# Side-chain substitutions in a minibinder against ribosomal RNA large subunit methyltransferase H

A loop phenylalanine, set among leucines, marked the site studied on the target, ribosomal RNA large subunit methyltransferase H from the FCB group of bacteria. Helices bearing tyrosines, glutamates and arginines adjoined this nonpolar patch. The binder was a 64-residue miniprotein that engaged the site through two helices. All structures and effects on binding were computed, and none was measured.

Target sequence: MKISVVCFQKNRHAELEAAEGEYLKRLAARARVEVHPIARWKDGDGVPERLCKGAHVVGLYVGGKQYTSEKLAQHLQDLMNQGRSHLVLVIGAAEGMPAGVERQVQERWSLSPLTFSHQLARLLVLEALYRSFDILGGGRYHKA

Starting binder sequence: SLARALRELFLEVWEDAKRKGHGDNQEYKDAFLDSMRPFSNFARDMGKLEEFKREVEKLERAVN

Computed backbone of the complex, before any changes:
């Protein structure tokens, strides 16, 4: 399975990007995971077709379906068993999810009742993915 | 440092939750602390566990 984390953000945070790089390195043994920041958009814009054509598109929202670590890991396994080869996870901008993206979204997930900045949300998503694949692989990271 | 940067960003998350009226809500406190916990495992793997534990303790005090 390929997983593309698409985030609508204008600003970078170098120290968080370094930590993200460590999670991406660890994830490479488990899945193909990529981060695609989008720095410029209009509200009517969606995820560019080149990033989401044929993909299962998921929006990350506070009001989405809530997932614990175990439930998220199982849902990823179910998507793979259904033959989904490409998953797109979308983190909206500080001002909200672009309206164009809302029309593309096929599922809505919530990983927390809290509202995170887009920089922190990006890191938390990568950690959640790593934790999910650790659960599916029978590792010990999620239990610590 | 990464630990300080994370503390600052997590503190803003909690300040936002307080502004929204959730400062005394145990579910929100638990969600906040749970969001930070995985980074102890990450910090240990990078050899920075003690620095990260100190920053987590500062956040825990700020929540309680």
């Amino acid at each position: 399975m390929k997983i593309s984390v698409v985030c609508f953000q204008k600003n970078r945070h170098a120290e968080l990007e370094a930590a993200e790089g460590e999670y991406l390195k660890r994830l490479a043994a488990r899945a193909r995971v990529e981060v695609h920041p989008i720095a410029r958009w209009k509200d009517g814009d969606g995820v560019p077709e080149r990033l989401c054509k044929g993909a299962h598109v998921v929006g990350l929202y506070v009001g989405g379906k809530q997932y614990t670590s175990e439930k998220l890991a199982q849902h990823l396994q179910d998507l793979m068993n259904q033959g989904r080869s490409h998953l797109v996870l979308v983190i909206g901008a500080a001002e909200g999810m672009p309206a164009g993206v809302e029309r593309q979204v096929q599922e809505r997930w919530s990983l927390s009742p809290l509202t995170f900045s887009h920089q922190l949300a990006r890191l938390l998503v990568l950690e959640a993915l790593y934790r999910s694949f650790d659960i599916l692989g029978g590792g010990r990271y999620h239990k610590a | 440092s990464l630990a300080r940067a994370l503390r600052e960003l997590f503190l803003e998350v909690w300040e936002d939750a307080k502004r929204k009226g959730h400062g005394d809500n145990q579910e929100y406190k638990d969600a906040f602390l749970d969001s930070m916990r995985p980074f102890s495992n990450f910090a240990r793997d990078m050899g920075k566990l003690e620095e990260f534990k100190r920053e987590v303790e500062k956040l825990e005090r700020a929540v309680n």

Each trial modified the best design so far, termed the template, and was compared with it.

## The target loop and its flanking helices

Trial 1 put valine in place of Phe32, which lay on binder helix 2 against target Leu114. Once valine was introduced, the design became a tighter predicted binder and the new template. Val32 still met Leu114, and binder Phe10 gained contact with target Phe116 and Leu124. Removing the ring may have let neighboring side chains settle closer.

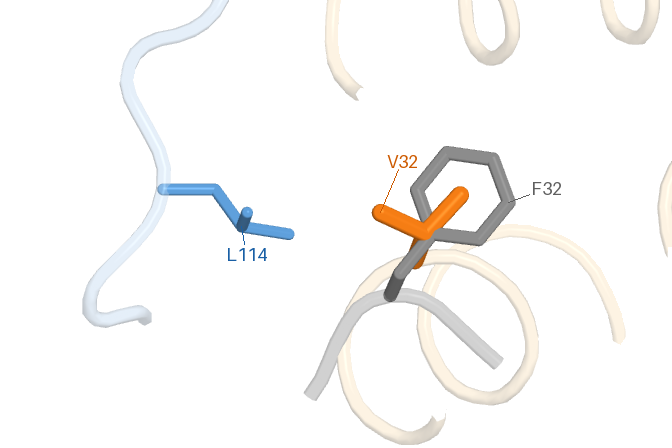
Valine in place of Phe32 beside target Leu114, with the old side chain gray, the new one orange and the target blue. Dashes in these pictures mark polar contacts in a single prediction; the text goes by what most predictions agree on, which may be fewer bonds.

Trial 2 put arginine in place of Ser1, whose backbone hydrogen-bonded to target Glu15, and tryptophans in place of Pro38 and Asn41, which met target Glu127 and Tyr141 from helix 2. The computed verdict was impairment, and the template stood. The tryptophans reached more of the target, including Arg131 and His142, but the hydrogen bonds from positions 1 and 41 disappeared. The added bulk perhaps failed to compensate, although no substitution was isolated.

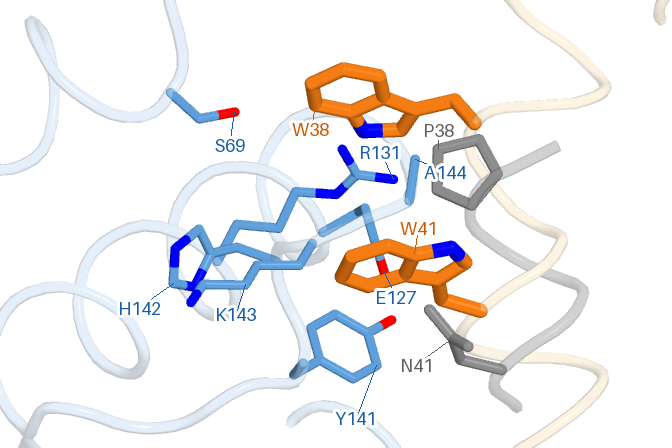
Tryptophans in place of Pro38 and Asn41, near target Glu127, Arg131, Tyr141 and His142.

Trial 3 put lysine in place of Leu6, which rested on target Leu16 from helix 1. Predicted affinity turned out far lower, and leucine stayed. Lys6 hydrogen-bonded to target Tyr23, but both it and binder Leu9 were out of contact with Leu16. A charge among nonpolar residues probably cost more than the bond returned.

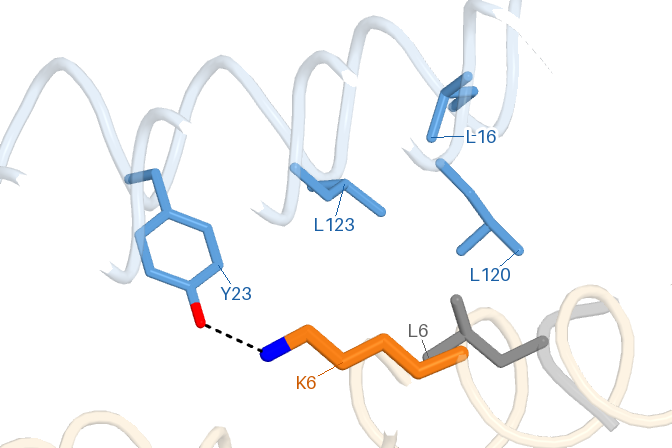
Lysine in place of Leu6, with target Leu16, Tyr23, Leu120 and Leu123.

Trial 4 put tyrosine in place of Phe10, aspartate in place of Lys20 and phenylalanine back in place of Val32. On helix 1, Phe10 had touched target Phe116, Leu120 and Leu124, and Lys20 had hydrogen-bonded to target Thr115; Val32 had met target Leu114. The combination hurt modelled binding severely and was discarded. Tyr10 lost Leu124, Asp20 found no stable partner, and Phe32 only grazed Leu114. The restored ring plausibly contributed, given trial 1, as might a hydroxyl in a nonpolar patch.

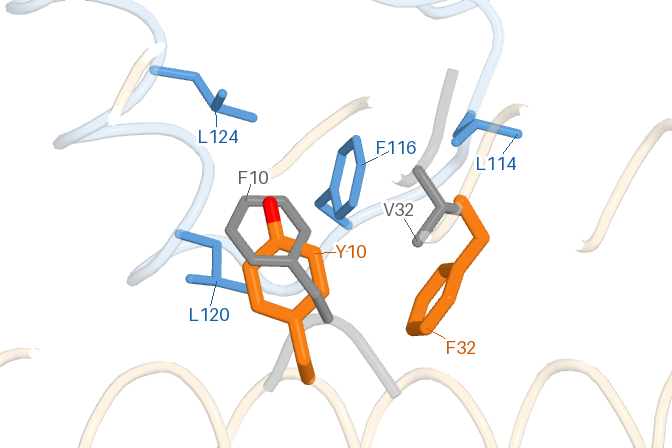
Tyrosine in place of Phe10 and phenylalanine in place of Val32, with target Leu114, Phe116, Leu120 and Leu124.

## The polar rim

Trial 5 put leucine in place of Arg44, a helix 2 residue that only brushed target Ala144. With leucine introduced, predicted binding became neither tighter nor weaker, and the template was retained. Leu44 made no lasting contact, suggesting that this position had little to lose.

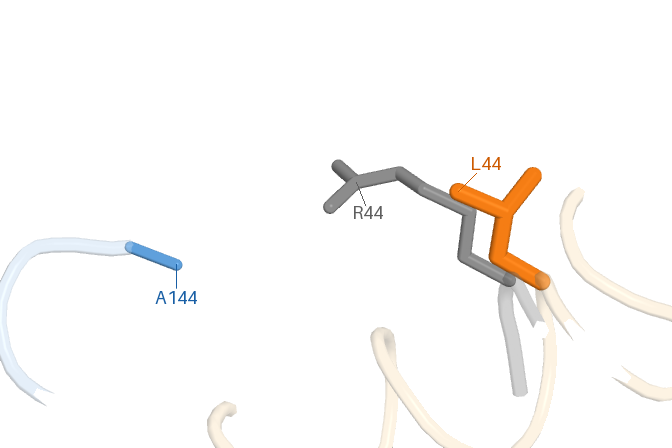
Leucine in place of Arg44, near target Ala144.

Trial 6 put arginine in place of Lys20, the hydrogen-bond partner of target Thr115. The computed verdict was essentially no change, so lysine stayed. Arg20 scarcely reached Thr115, which implied that the bond mattered little, as is common where water competes.

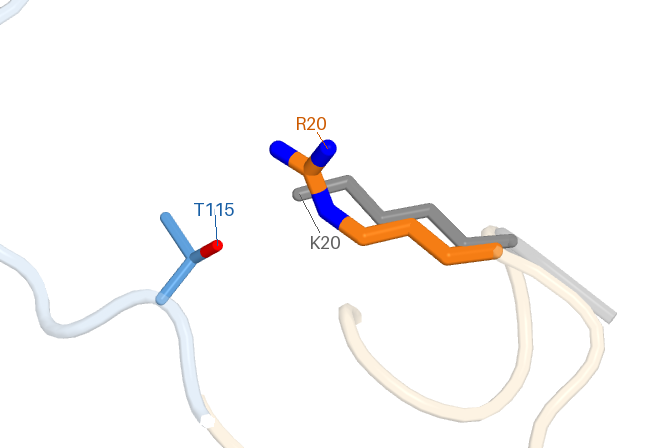
Arginine in place of Lys20, near target Thr115.

Trial 7 put threonine in place of Asp45, which formed a salt bridge from helix 2 to target Arg26. Expected affinity turned out about the same, and aspartate was kept. Thr45 hydrogen-bonded to Arg26, so a neutral polar group apparently sufficed here.

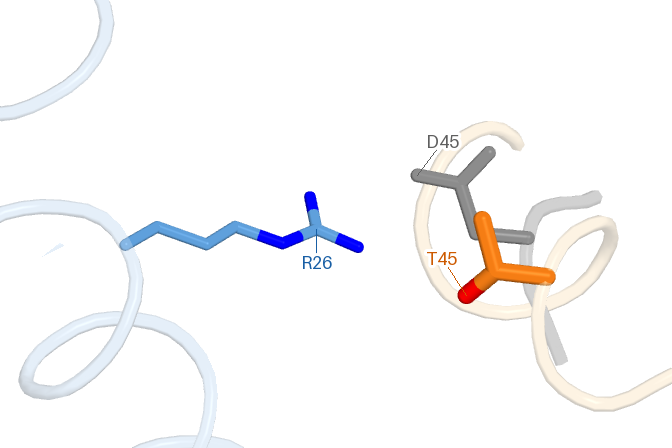
Threonine in place of Asp45, beside target Arg26.

## The faces of the two binder helices

Trial 8 put alanine in place of Val13, which contacted target Leu114 and Phe116 from helix 1. The substitution helped predicted binding and entered the template. Ala13 retained only Phe116, while binder Pro38 gained target Arg131 and binder Ser35 drew back from Phe116. A smaller side chain may have allowed the binder to reseat, although the contacts alone did not explain the gain.

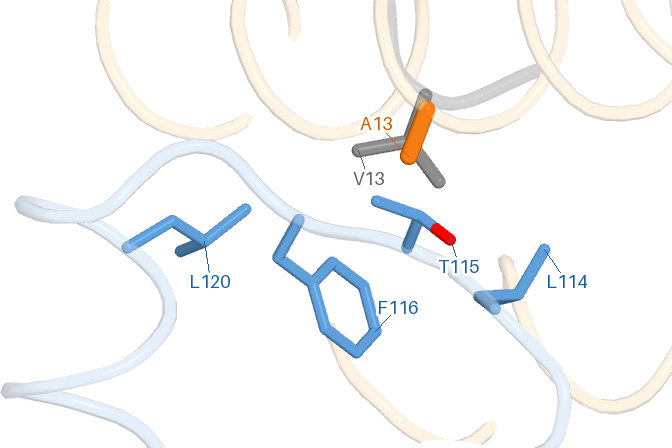
Alanine in place of Val13, with target Leu114, Thr115, Phe116 and Leu120.

Trial 9 put threonine in place of Pro38, then lying against target Glu127 and Arg131. Once threonine was introduced, the modelled binder became tighter, and the substitution was carried forward. Thr38 stayed against Glu127 and hydrogen-bonded through its backbone to Arg131, while binder Phe42 gained target Tyr23 and Arg26. Proline lacks the amide hydrogen used in helical bonding, so its removal may also have relaxed helix 2.

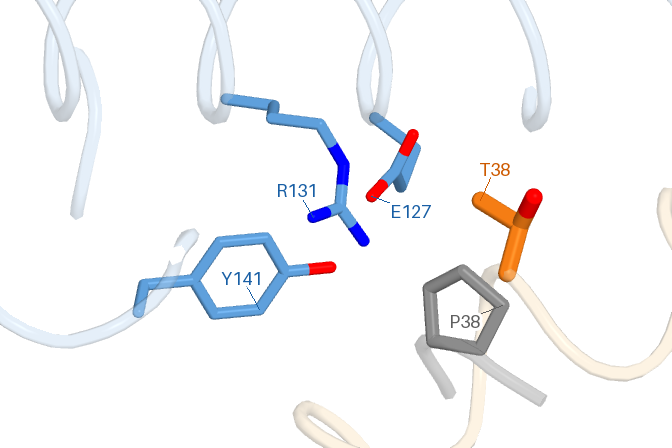
Threonine in place of Pro38, with target Glu127, Arg131 and Tyr141.

Trial 10 put glutamine in place of Phe42, whose ring extended from helix 2 across target Ala19, Glu22, Tyr23 and Arg26. The verdict for predicted binding was impairment, and phenylalanine remained. Gln42 kept only Ala19, hydrogen-bonding to its backbone. That bond probably could not replace broad nonpolar coverage.

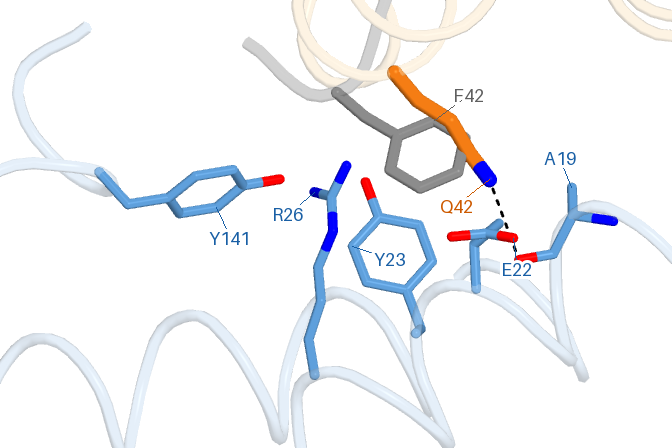
Glutamine in place of Phe42, with target Ala19, Glu22, Tyr23 and Arg26.

Trial 11 put methionine in place of Val32, next to target Leu114. Computed affinity turned out largely unchanged, and valine stayed. Met32 also touched Leu114, suggesting that a flexible chain could fit where a rigid ring had been less suitable.

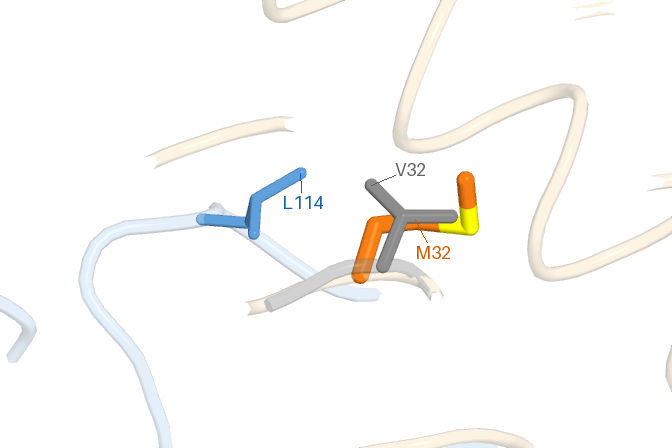
Methionine in place of Val32, beside target Leu114.

Trial 12 put valine in place of Phe10, asparagine in place of Ala13 and valine in place of Asp45. Phe10 had met target Phe116, Leu120 and Leu124, Ala13 had shared Phe116, and Asp45 had paired with target Arg26. Together the substitutions hurt predicted binding greatly, and none was kept. Val10 had no persistent contact, Asn13 merely skimmed target Thr115 and Phe116, and Val45 lay against target Glu22, Tyr23 and Arg26 without a salt bridge. Lost packing along helix 1 was a likely but unisolated cause.

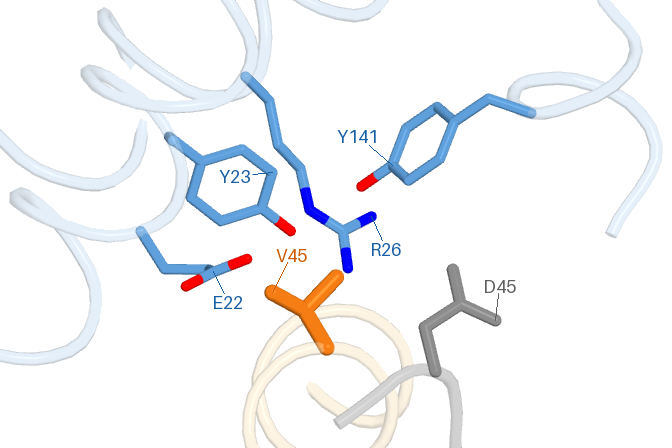
Valine in place of Asp45, with the old binder overlaid on the new pose, near target Glu22, Tyr23, Arg26 and Tyr141.

Trial 13 put methionine in place of Val32, lysine in place of Arg44 and threonine in place of Asp45. The old residues had respectively touched target Leu114, grazed Lys143 and paired with Arg26. With all three introduced, the design became a weaker predicted binder and was set aside. Met32 kept Leu114, Lys44 brushed target Ala144, and Thr45 hydrogen-bonded to Arg26 and met target Tyr141, while binder Leu2, Leu9 and Phe10 each lost packing against target leucines. Met32 and Thr45 had each been neutral alone, so small costs may have accumulated, or Lys44 may have contributed.

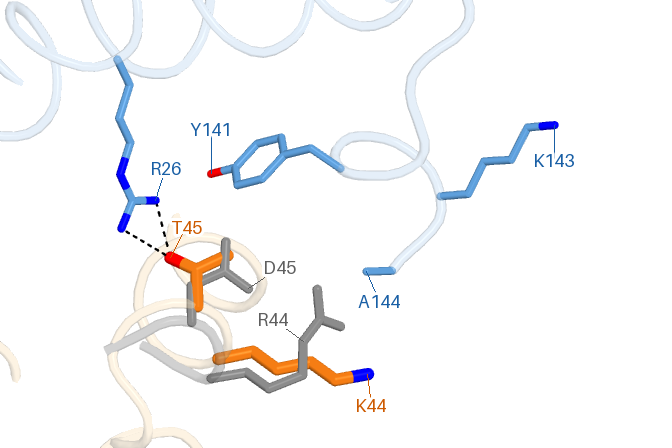
Threonine in place of Asp45 and lysine in place of Arg44, with target Arg26, Tyr141, Lys143 and Ala144.

Trial 14 put leucine in place of Phe42, which covered target Ala19, Glu22, Tyr23 and Arg26. The computed verdict was no appreciable change, and the template stood. Leu42 preserved all these contacts except Arg26. Compared with glutamine, this suggested that nonpolar bulk mattered more than aromaticity.

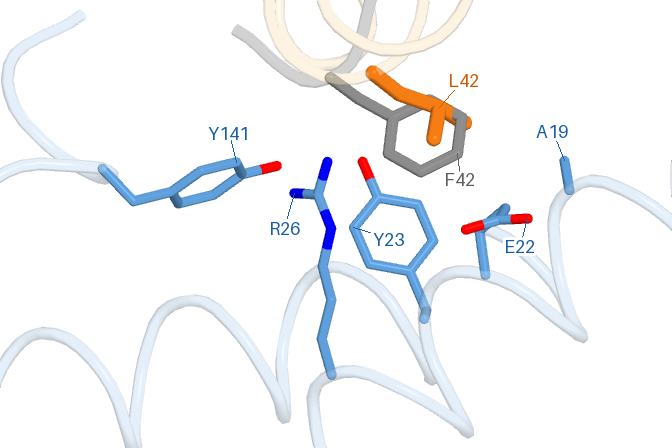
Leucine in place of Phe42, with target Ala19, Glu22, Tyr23 and Arg26.

Trial 15 put threonine in place of Leu9, tyrosine in place of Ala31 and tryptophan in place of Phe39. Leu9, on helix 1, had touched target Leu16 and Leu120. On helix 2, Ala31 had met target Pro113 and Leu114, and Phe39 had met target Tyr23, Leu123, Leu124 and Glu127. Predicted affinity turned out much lower, and the set was dropped. The larger rings kept those partners, but Thr9 lost Leu16 and binder Phe10 lost Leu124. Crowding, reduced nonpolar contact or both could have been responsible.

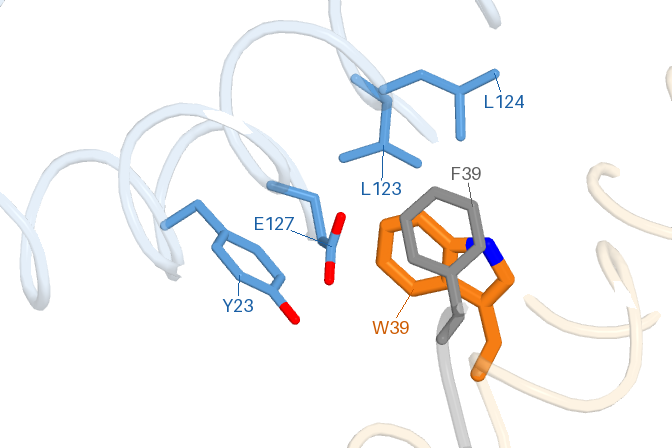
Tryptophan in place of Phe39, with target Tyr23, Leu123, Leu124 and Glu127.

Trial 16 put tyrosine in place of Ser35, a helix 2 residue in faint contact with target Ser112, Phe116 and Leu124. The substitution hurt modelled binding and was not adopted. Tyr35 pressed against those residues and target Leu111, hydrogen-bonding to the Leu111 backbone, while binder Ala31 lost target Pro113. The richer contacts did not explain the decline, though the ring may have disturbed the fit against the loop.

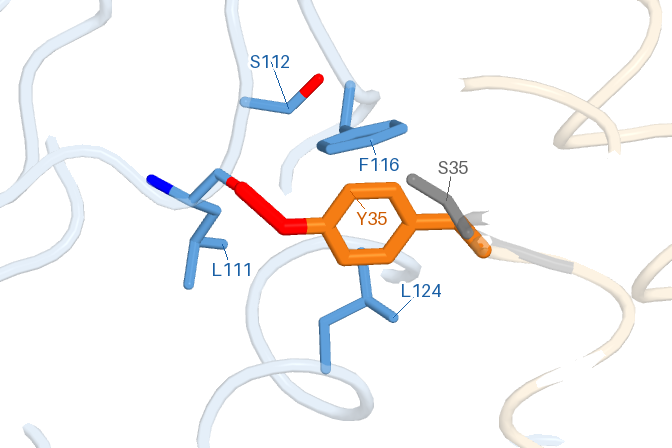
Tyrosine in place of Ser35, with target Leu111, Ser112, Phe116 and Leu124.

## Around target Glu22, Arg26 and Leu114

Trial 17 put lysine in place of Phe42, the ring spanning target Ala19, Glu22, Tyr23 and Arg26. Once lysine was introduced, predicted binding became far weaker, and phenylalanine was retained. Lys42 still touched Ala19 and Tyr23 and formed a salt bridge with Glu22, but its charge sat close to Arg26. Repulsion and the cost of stripping water from the amine probably outweighed the bridge, consistent with leucine being tolerated and glutamine disfavored.

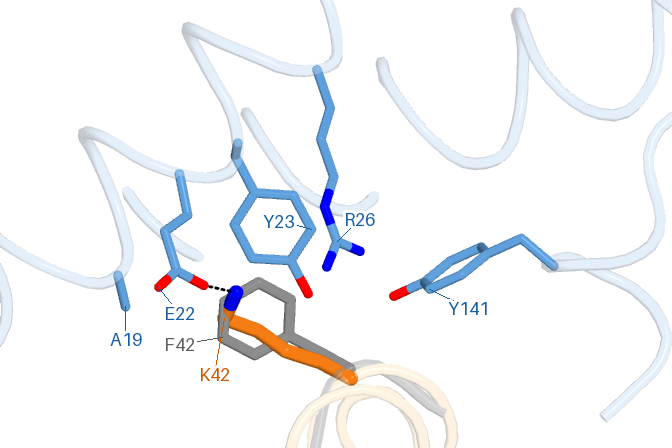
Lysine in place of Phe42, with target Ala19, Glu22, Tyr23 and Arg26.

Trial 18 put methionine in place of Phe10, serine in place of Asn41 and glutamate in place of Met46. Phe10 had contacted target Phe116, Leu120 and Leu124, Asn41 had hydrogen-bonded to the backbone of target Tyr141, and Met46, on helix 2, had touched target Glu22. The computed verdict was improvement, and all three entered the template. Met10 kept only Leu120, Ser41 preserved the bond and packing with Tyr141, and binder Ser35 regained Phe116. Glu46 formed a salt bridge with target Arg26 despite lying near the like-charged Glu22. That bridge may have helped, but no single substitution could be credited.

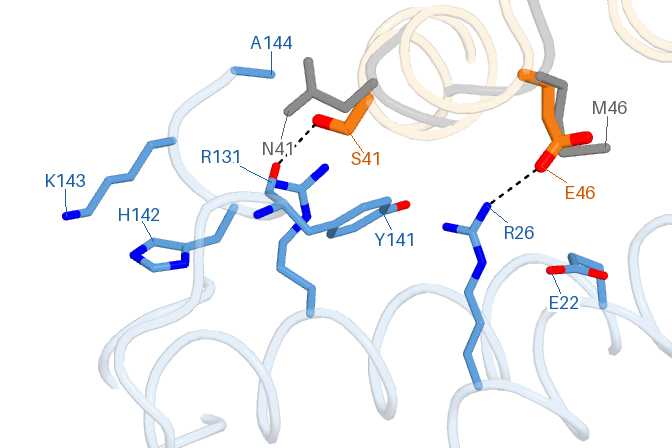
Serine in place of Asn41 and glutamate in place of Met46, with target residues including Glu22, Arg26 and Tyr141.

Trial 19 put leucine in place of Val32, against target Leu114. Expected affinity turned out about the same, and valine remained. Leu32 maintained the contact, while binder Tyr28 replaced binder Ala31 as a further partner of Leu114. As with methionine, the position appeared tolerant of aliphatic side chains.

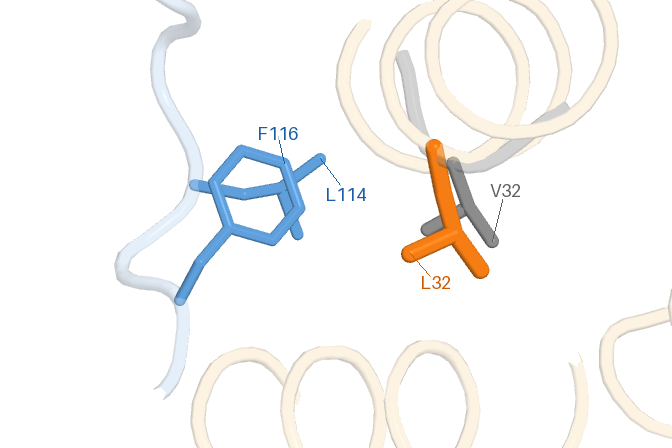
Leucine in place of Val32, with target Leu114 and Phe116.

## The interface as a whole

The best design came from trial 18 and carried Met10, Ala13, Val32, Thr38, Ser41 and Glu46. It was predicted to bind far better than the starting design, and its interface was modelled with confidence.

Final binder sequence: SLARALRELMLEAWEDAKRKGHGDNQEYKDAVLDSMRTFSSFARDEGKLEEFKREVEKLERAVN

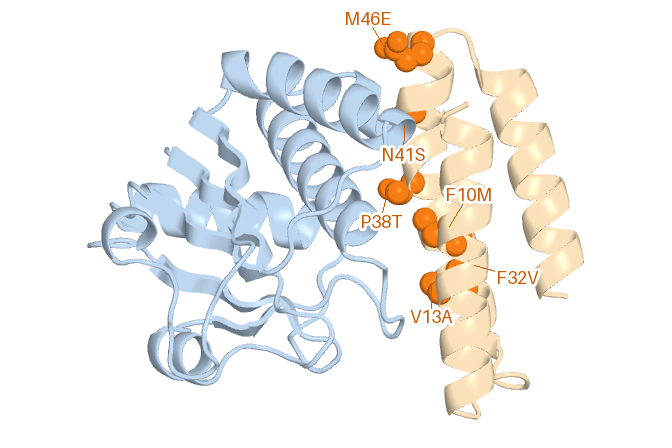
The final complex, with the target pale blue, the binder pale orange and side chains that differ from the start as orange spheres.

The predictions favored a nonpolar core, with binder Leu2, Leu9 and Met10 over the target's Leu16 and Leu120 patch, and binder Phe39 against target Tyr23, Leu123 and Leu124. Binder position 42 called for a sizeable hydrophobic side chain, either phenylalanine or leucine. Opposite target Leu114 and Phe116, they preferred modest bulk: alanine at 13, an aliphatic residue at 32 and serine over tyrosine at 35.

Around this core, the favored design placed threonine at 38 against target Glu127 and Arg131, a small hydrogen-bonding residue at 41 against target Tyr141, and acidic residues at 45 and 46 beside target Arg26. Positions 20, 44 and 45 tolerated the single substitutions tried. The predictions argued against lysine at 6, lysine or glutamine at 42, proline at 38 and aromatic rings at 32 or 35, even where such a residue added a hydrogen bond or salt bridge.